The binder covers a mostly helical surface of an ANR family transcriptional regulator from Salmonella enterica, where aliphatic side chains and tyrosines lie beside a glutamate and a short loop.

Target: MRTDKKMESFIYYANLASNAERAKRFSLAEDLWNKAALYSSNGYNIEWAYNRMSFCKKQKDLIFYQTS

Starting binder, a nanobody: EVQLVESGGGLVQAGGSLRLSCAASGSTFNSLLSRWYRQAPGKQRELVASILNTGSAAYVDSVKGRFTISRDNAENTLYLQMNSLKPEDTAVYYCWDYYYGGGGKAYWGQGTQVTVSS

Predicted starting complex, target first:
């Protein structure tokens, strides 16, 4: 039985977000980093996930301008 | 130093509504993640709702559709709108906030009592 649901949820979403980011699926990665931040109980992890979310948002916006 | 002060608690009949507020005071406010927790007598403190500075929110299943977390960044105030209240919502409600660049430290309010009578 899992004993720290918040910790497992952060790791789960952070791993998915990292995979999506490496695959340059920045819209998906942004959403997953958002969830990682929401479920983290550690301030350092909250900031890390938020910073990665912001990075992915910028990358998503750059691709949009290039293709529109 | 940041201080968090809850208000808006009280006694309410089942089915009623309350709006809790959590005002932040101190240095310039740069909230990243805000939460409401609650603790009933003899029980563990439990997460109720979270909101990120982007407006994205999450809720525990028992309050989904009834409670709404929101934040007014201009006023440095966190809110919890509680509708369709049930006796099992009776608890001390605490606000919690993590500030960007906070070095791993979050802040807690002192709590406000919510009592829902049947």
């Amino acid at each position: 039985m899992r004993t720290d649901k918040k910790m497992e949820s952060f790791i789960y979403y952070a791993n998915l977000a990292s995979n999506a980011e490496r695959a340059k699926r920045f819209s998906l990665a942004e959403d997953l980093w958002n969830k990682a931040a929401l479920y983290s109980s550690n301030g350092y992890n909250i900031e890390w996930a938020y910073n990665r979310m912001s990075f992915c948002k910028k990358q998503k916006d750059l691709i949009f301008y290039q293709t529109s | 130093e940041v201080q968090l002060v809850e208000s808006g608690g009280g006694l309410v009949q089942a089915g009623g509504s309350l709006r809790l507020s959590c005002a932040a005071s101190g240095s310039t406010f740069n909230s990243l993640l805000s939460r409401w927790y609650r603790q009933a007598p003899g029980k563990q403190r439990e997460l109720v709702a979270s909101i990120l500075n982007t407006g994205s929110a999450a809720y525990v299943d028992s309050v989904k559709g009834r409670f709404t977390i929101s934040r007014d960044n201009a006023e440095n105030t966190l809110y919890l709108q509680m509708n369709s209240l049930k006796p099992e919502d009776t608890a001390v409600y605490y606000c919690w906030d993590y500030y960007y660049g906070g070095g791993g430290k979050a802040y807690w309010g002192q709590g406000t009592q919510v009592t829902v009578s049947s």

Numbering runs sequentially along each chain, not by an antibody scheme. All structures and outcomes are computed, and none is measured. Mutations are made in the binder, each step starting from the best version so far, the working design.

## Step 1: Position 33

In CDR1, L33 rests against target L38 and I46. What is the binding outcome of L33→G?

Result: A large predicted reduction, so leucine stays. The variant has no reliable placement on the target, probably because glycine leaves a gap in a hydrophobic contact.

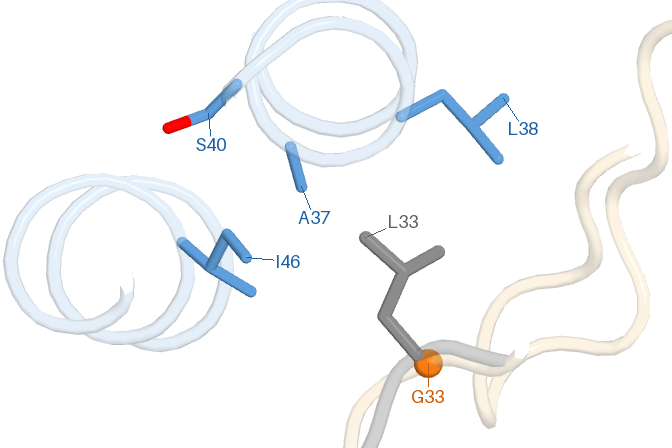
L33→G overlaid on the earlier pose near target L38 and I46, with the old side chain gray, the new residue orange and the target blue. Dashes in these pictures mark polar contacts in a single prediction; the text follows the consensus of the predictions, so the two can differ.

## Step 2: Positions 52 and 98

L52 in CDR2 touches target A37, L38 and M53. Y98 in CDR3 lies against target G43, I46 and E47, hydrogen-bonding to the last. Do L52→F and Y98→L affect binding?

Result: They seem to: predicted binding weakens, and both are dropped. F52 meets target A37, I46, Y50 and M53, while L98 keeps only target G43 and I46. The binder shifts, and its R35 bonds to the backbone of target A37 instead of L38. Either the added bulk or the lost glutamate contact could be responsible.

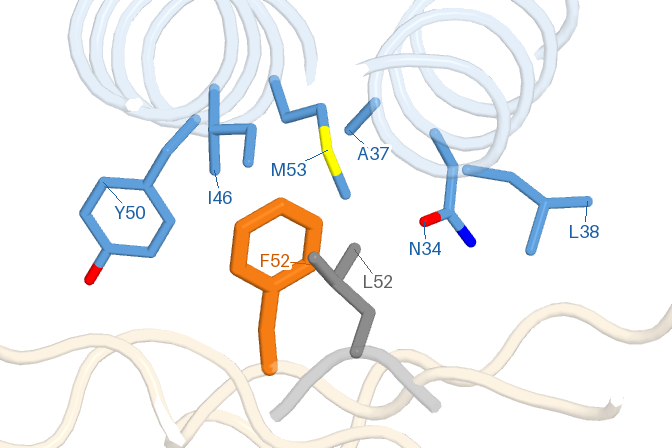
L52→F among target A37, L38, I46, Y50 and M53.

## Step 3: Position 98

Is Y98→R, which replaces the ring lying on target G43, I46 and E47, bad news for binding?

Result: Yes, very bad news in the prediction, and tyrosine stays. No dependable pose emerges. Arginine could in principle pair with target E47, but charge apparently cannot replace a ring that both packs and hydrogen-bonds.

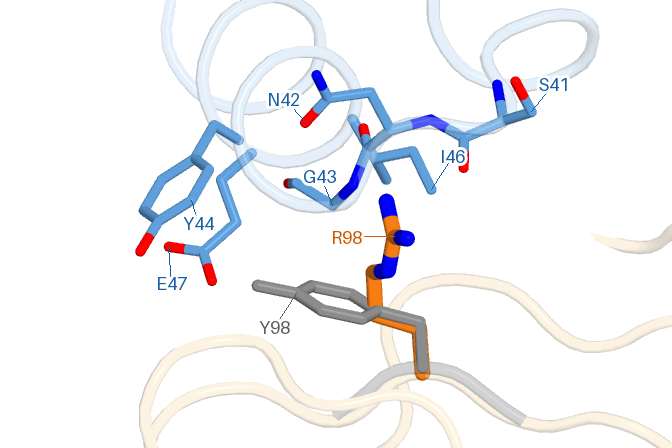
Y98→R overlaid on the earlier pose near target G43, I46 and E47.

## Step 4: Position 52

Binder L52 sits among target A37, L38 and M53. What is expected of L52→Q relative to the working design?

Result: Binding is likely much impaired, so leucine remains. The complex cannot be modelled with confidence. A polar amide is probably costly to bury among these nonpolar side chains.

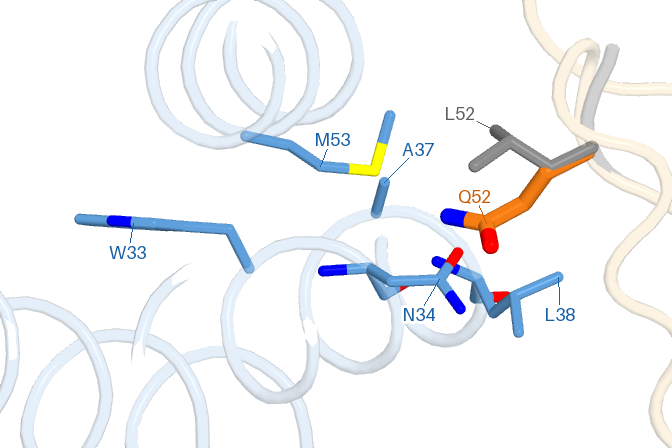
L52→Q overlaid on the earlier pose near target A37, L38 and M53.

## Step 5: Positions 33, 99 and 104

Binder L33 contacts target L38 and I46. In CDR3, Y99 grazes target E47, and G104 grazes target G43 and Y44. What is the outcome of L33→Y, Y99→W and G104→P?

Result: A large reduction in predicted binding, and none is kept. No convincing pose is found. Crowding by the larger rings or a loop distorted by proline is plausible, but the effects cannot be separated.

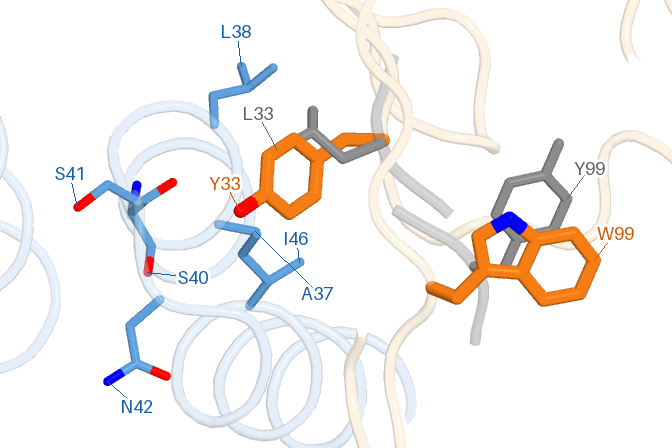
L33→Y and Y99→W overlaid on the earlier pose, with target L38, S41 and I46.

## Step 6: Positions 35, 50 and 101

R35 in CDR1 hydrogen-bonds to the backbone of target L38 and S40. S50 in CDR2 brushes target L38, and the backbone of G101 in CDR3 bonds to target E47. Do R35→K, S50→R and G101→Y affect binding?

Result: They seem to: modelled binding weakens sharply, and all are discarded. The binder's placement becomes uncertain. Lysine may fail to bridge backbone carbonyls as arginine can, though either accompanying mutation could also do harm.

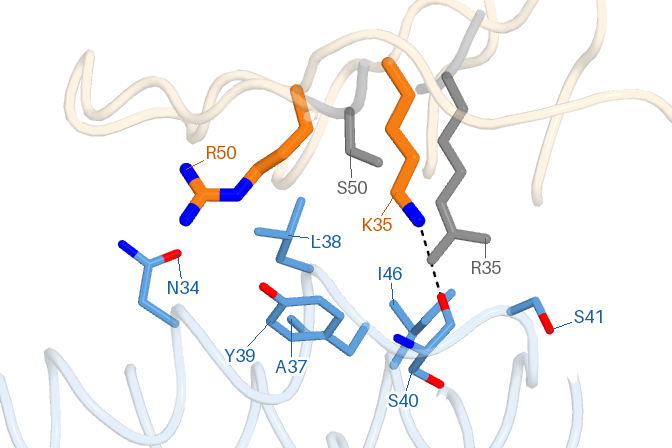
R35→K and S50→R near target L38, Y39 and S40.

## Step 7: Positions 33, 58 and 101

Binder L33 meets target L38 and I46, A58 in CDR2 skims target Y39, and binder G101 bonds to target E47. Are L33→F, A58→I and G101→K bad news for binding?

Result: Yes, predicted binding is weaker, and the working design stands. There is no trustworthy pose to interpret. As in step 5, a ring at position 33 may fit poorly, but neither step isolates it.

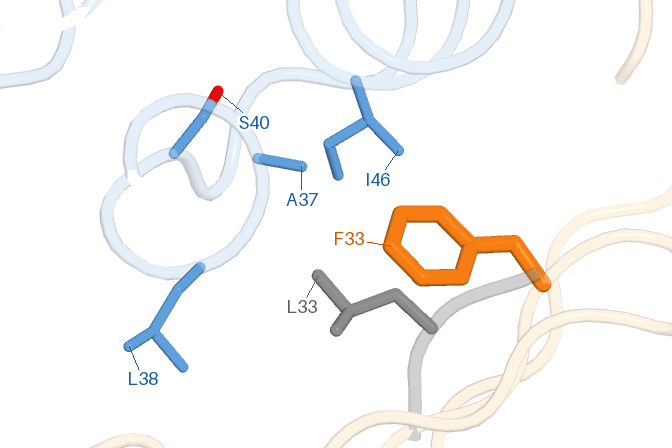
L33→F beside target L38 and I46.

## Step 8: Positions 53 and 99

N53 in CDR2 leans on target Y50, while binder Y99 hardly reaches target E47. How should N53→W with Y99→P compare with the working design?

Result: Binding is likely improved, and both are carried forward. W53 spans target A37, Y50 and M53, while P99 remains peripheral. Binder L52 and T54 gain contact with target N34, and binder R35 bonds to target S41, although binder Y100 loses its bond to target N51. The broad indole plausibly covers more hydrophobic surface, but proline may also help by stiffening CDR3.

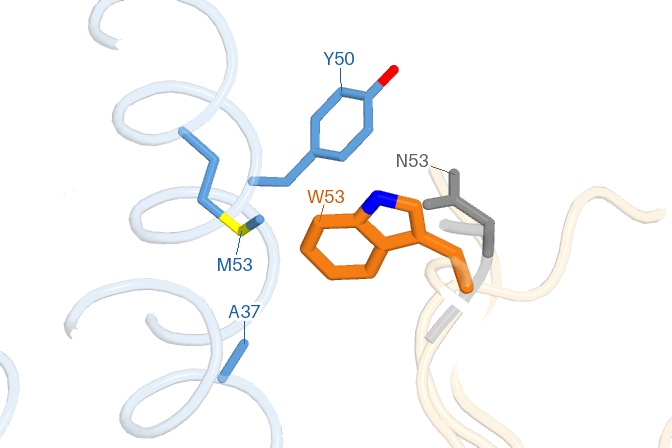
N53→W beside target A37, Y50 and M53.

## Step 9: Position 104

Binder G104 makes only glancing contact with target G43 and Y44. What is the binding outcome of G104→I?

Result: A large computed reduction, so glycine stays. I104 presses against target Y44, but hydrogen bonds vanish between the binder's G103 backbone and target Y44, and between binder R35 and target S41. Glycine may permit a loop shape that a side chain disturbs.

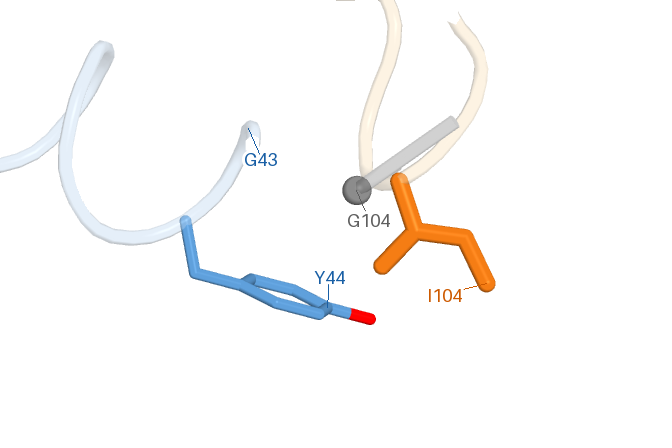
G104→I beside target G43 and Y44.

## Step 10: Position 98

Binder Y98 still covers target G43, I46 and E47 and bonds to the glutamate. Does Y98→L alone affect binding?

Result: It seems to: predicted binding weakens greatly, and tyrosine is retained. L98 reaches target G43 and I46 but not E47. Binder Y100 picks up target E47 and N51, yet binder L33, R35 and G102 lose their links to target L38, S41 and E47, respectively. Hydrophobic contact alone appears insufficient here.

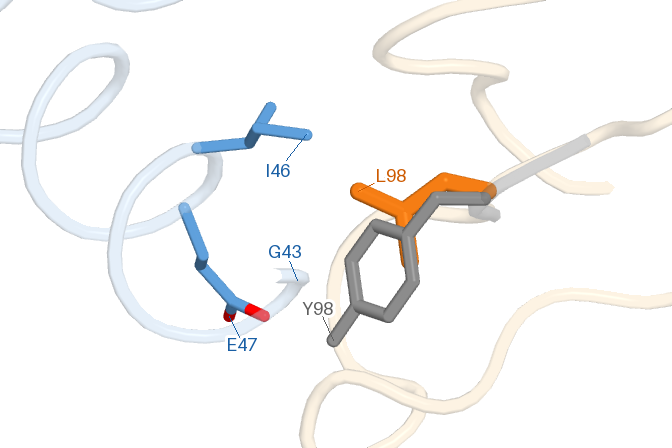
Y98→L beside target G43, I46 and E47.

## Step 11: Position 104

Is G104→S, which adds a small polar side chain where glycine skims target G43 and Y44, bad news for binding?

Result: Yes, binding is predicted to weaken, so serine is rejected. S104 contacts target Y44, and the same hydrogen bonds disappear as with isoleucine. The milder penalty suggests that size matters, but that even a small side chain disturbs the loop.

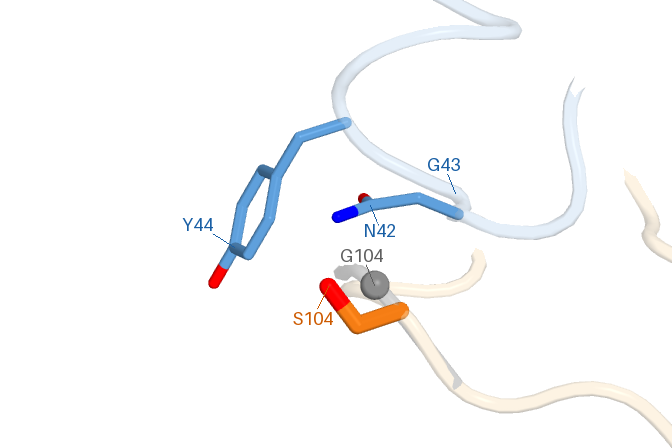
G104→S near target N42, G43 and Y44.

## Step 12: Positions 58, 100 and 101

Binder A58 now rests on target L38. In CDR3, Y100 lies against target Y50 and the G101 backbone bonds to target E47. What is expected of A58→F, Y100→T and G101→T?

Result: Binding is likely far poorer than in the working design, and none is adopted. The variant lacks a credible pose. Lost aromatic packing at 100, crowding at 58 or a restricted backbone at 101 could each contribute.

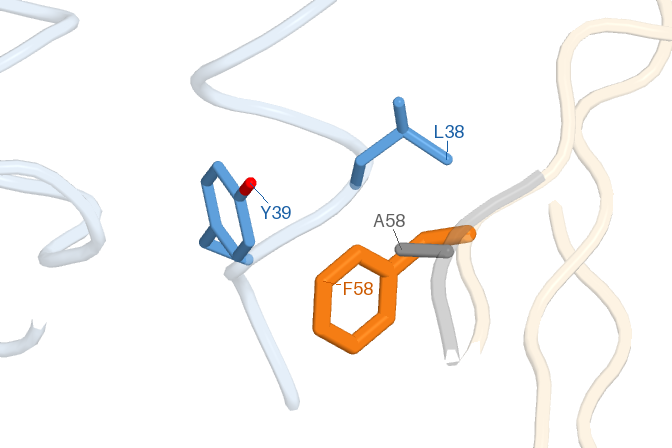
A58→F near target L38 and Y39.

## Step 13: Positions 96 and 98

In CDR3, W96 lightly touches target S41 and I46, while Y98 engages target G43, I46 and E47. What is the outcome of W96→S with Y98→N?

Result: A large reduction in modelled binding, so both aromatics stay. No reliable complex emerges. The loss fits the other replacements of Y98, leaving the share due to W96 unknown.

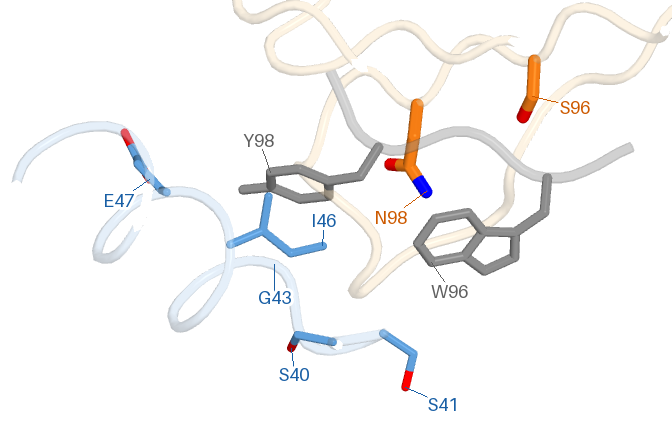
Y98→N and W96→S near target S41, G43, I46 and E47.

## Step 14: Position 57

A57 in CDR2 only just reaches target L38. Does A57→F affect binding?

Result: It seems to: predicted binding improves, and F57 joins the working design. The ring still only brushes target L38 and no other contact changes, so the contacts do not explain the gain.

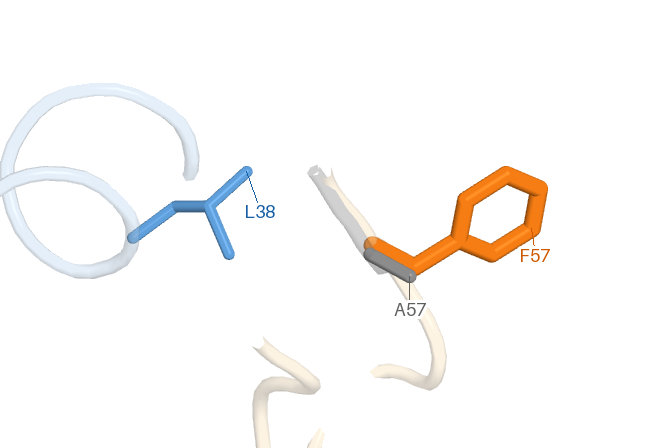
A57→F near target L38.

## Step 15: Positions 51, 101 and 106

I51 in CDR2 and A106 in CDR3 have no consistent target contact, while binder G101 bonds through its backbone to target E47. Are I51→L, G101→K and A106→T bad news for binding?

Result: No, they are good news in the prediction, and all are kept. L51 remains without a steady contact, and T106 grazes target S41 and G43. K101 preserves the backbone bond to target E47, though binder G102 loses its own. Lysine may add attraction to the glutamate, but no salt bridge is seen and no single mutation can be credited.

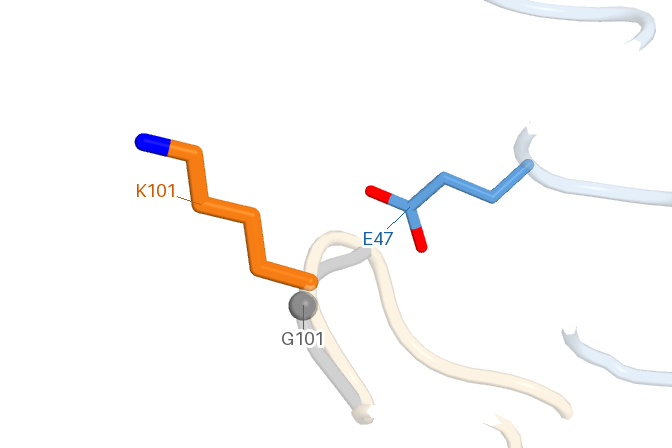
G101→K beside target E47.

## Step 16: Positions 53 and 103

Binder W53 covers target A37, Y50 and M53, and the backbone of G103 in CDR3 bonds to target Y44. How should W53→Y with G103→S compare with the working design?

Result: Binding is likely impaired, and neither is kept. Y53 merely skims target Y50, while S103 maintains the backbone bond. Binder T54 gains target M53, and binder L52 loses target N34. Reduced coverage by the smaller ring is a likely cause, though serine may contribute.

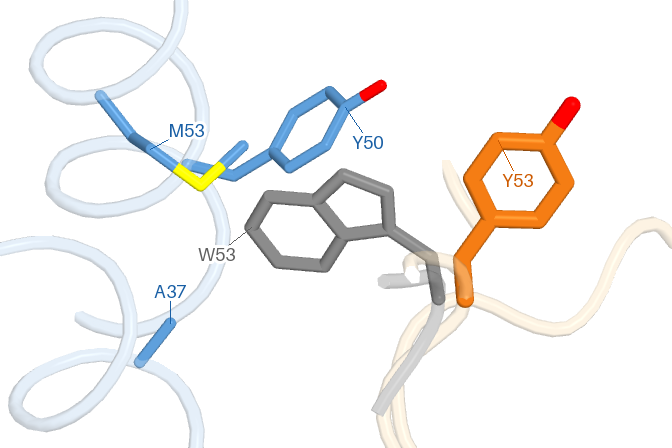
W53→Y beside target A37, Y50 and M53.

## The resulting design

The best design comes from step 15. It carries I51→L, N53→W, A57→F, Y99→P, G101→K and A106→T, and is predicted to bind far better than the start, with a confidently modelled interface.

Final binder: EVQLVESGGGLVQAGGSLRLSCAASGSTFNSLLSRWYRQAPGKQRELVASLLWTGSFAYVDSVKGRFTISRDNAENTLYLQMNSLKPEDTAVYYCWDYPYKGGGKTYWGQGTQVTVSS

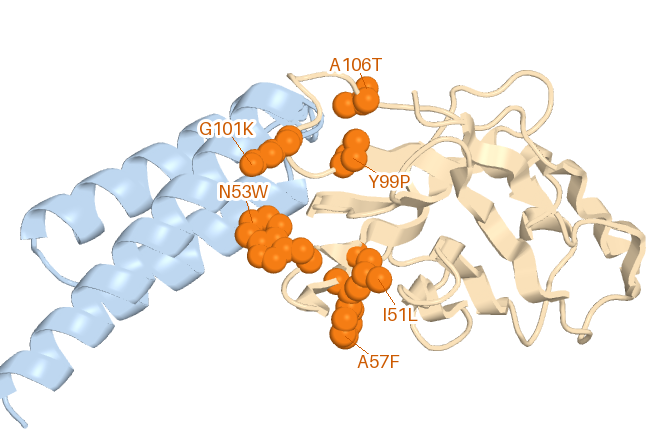
The final complex, with the target pale blue, the binder pale orange and side chains that differ from the start as orange spheres.

## What this target wants

The predictions favor medium-sized aliphatic side chains over target A37, L38 and I46, supplied by binder L33 and L52. Beside them they favor a broad aromatic, binder W53, across target A37, Y50 and M53, although this position was never changed alone. Binder Y98 offers both a ring for packing and a hydrogen bond to target E47.

Around this center, the favored design uses R35 to bond to target L38, S40 and S41, and its T54 and S56 to bond to target N34. Its L32 and Y100 contact target Y50, while its CDR3 backbone bonds to target Y44 and E47. Binder F57 helps for reasons that remain unclear, and P99, L51, K101 and T106 are supported only in combination.

The predictions argue against removing the side chain at binder position 33, and less directly against rings there. They also disfavor a polar amide at 52, replacing Y98, and adding a side chain at 104, where new packing comes with lost hydrogen bonds.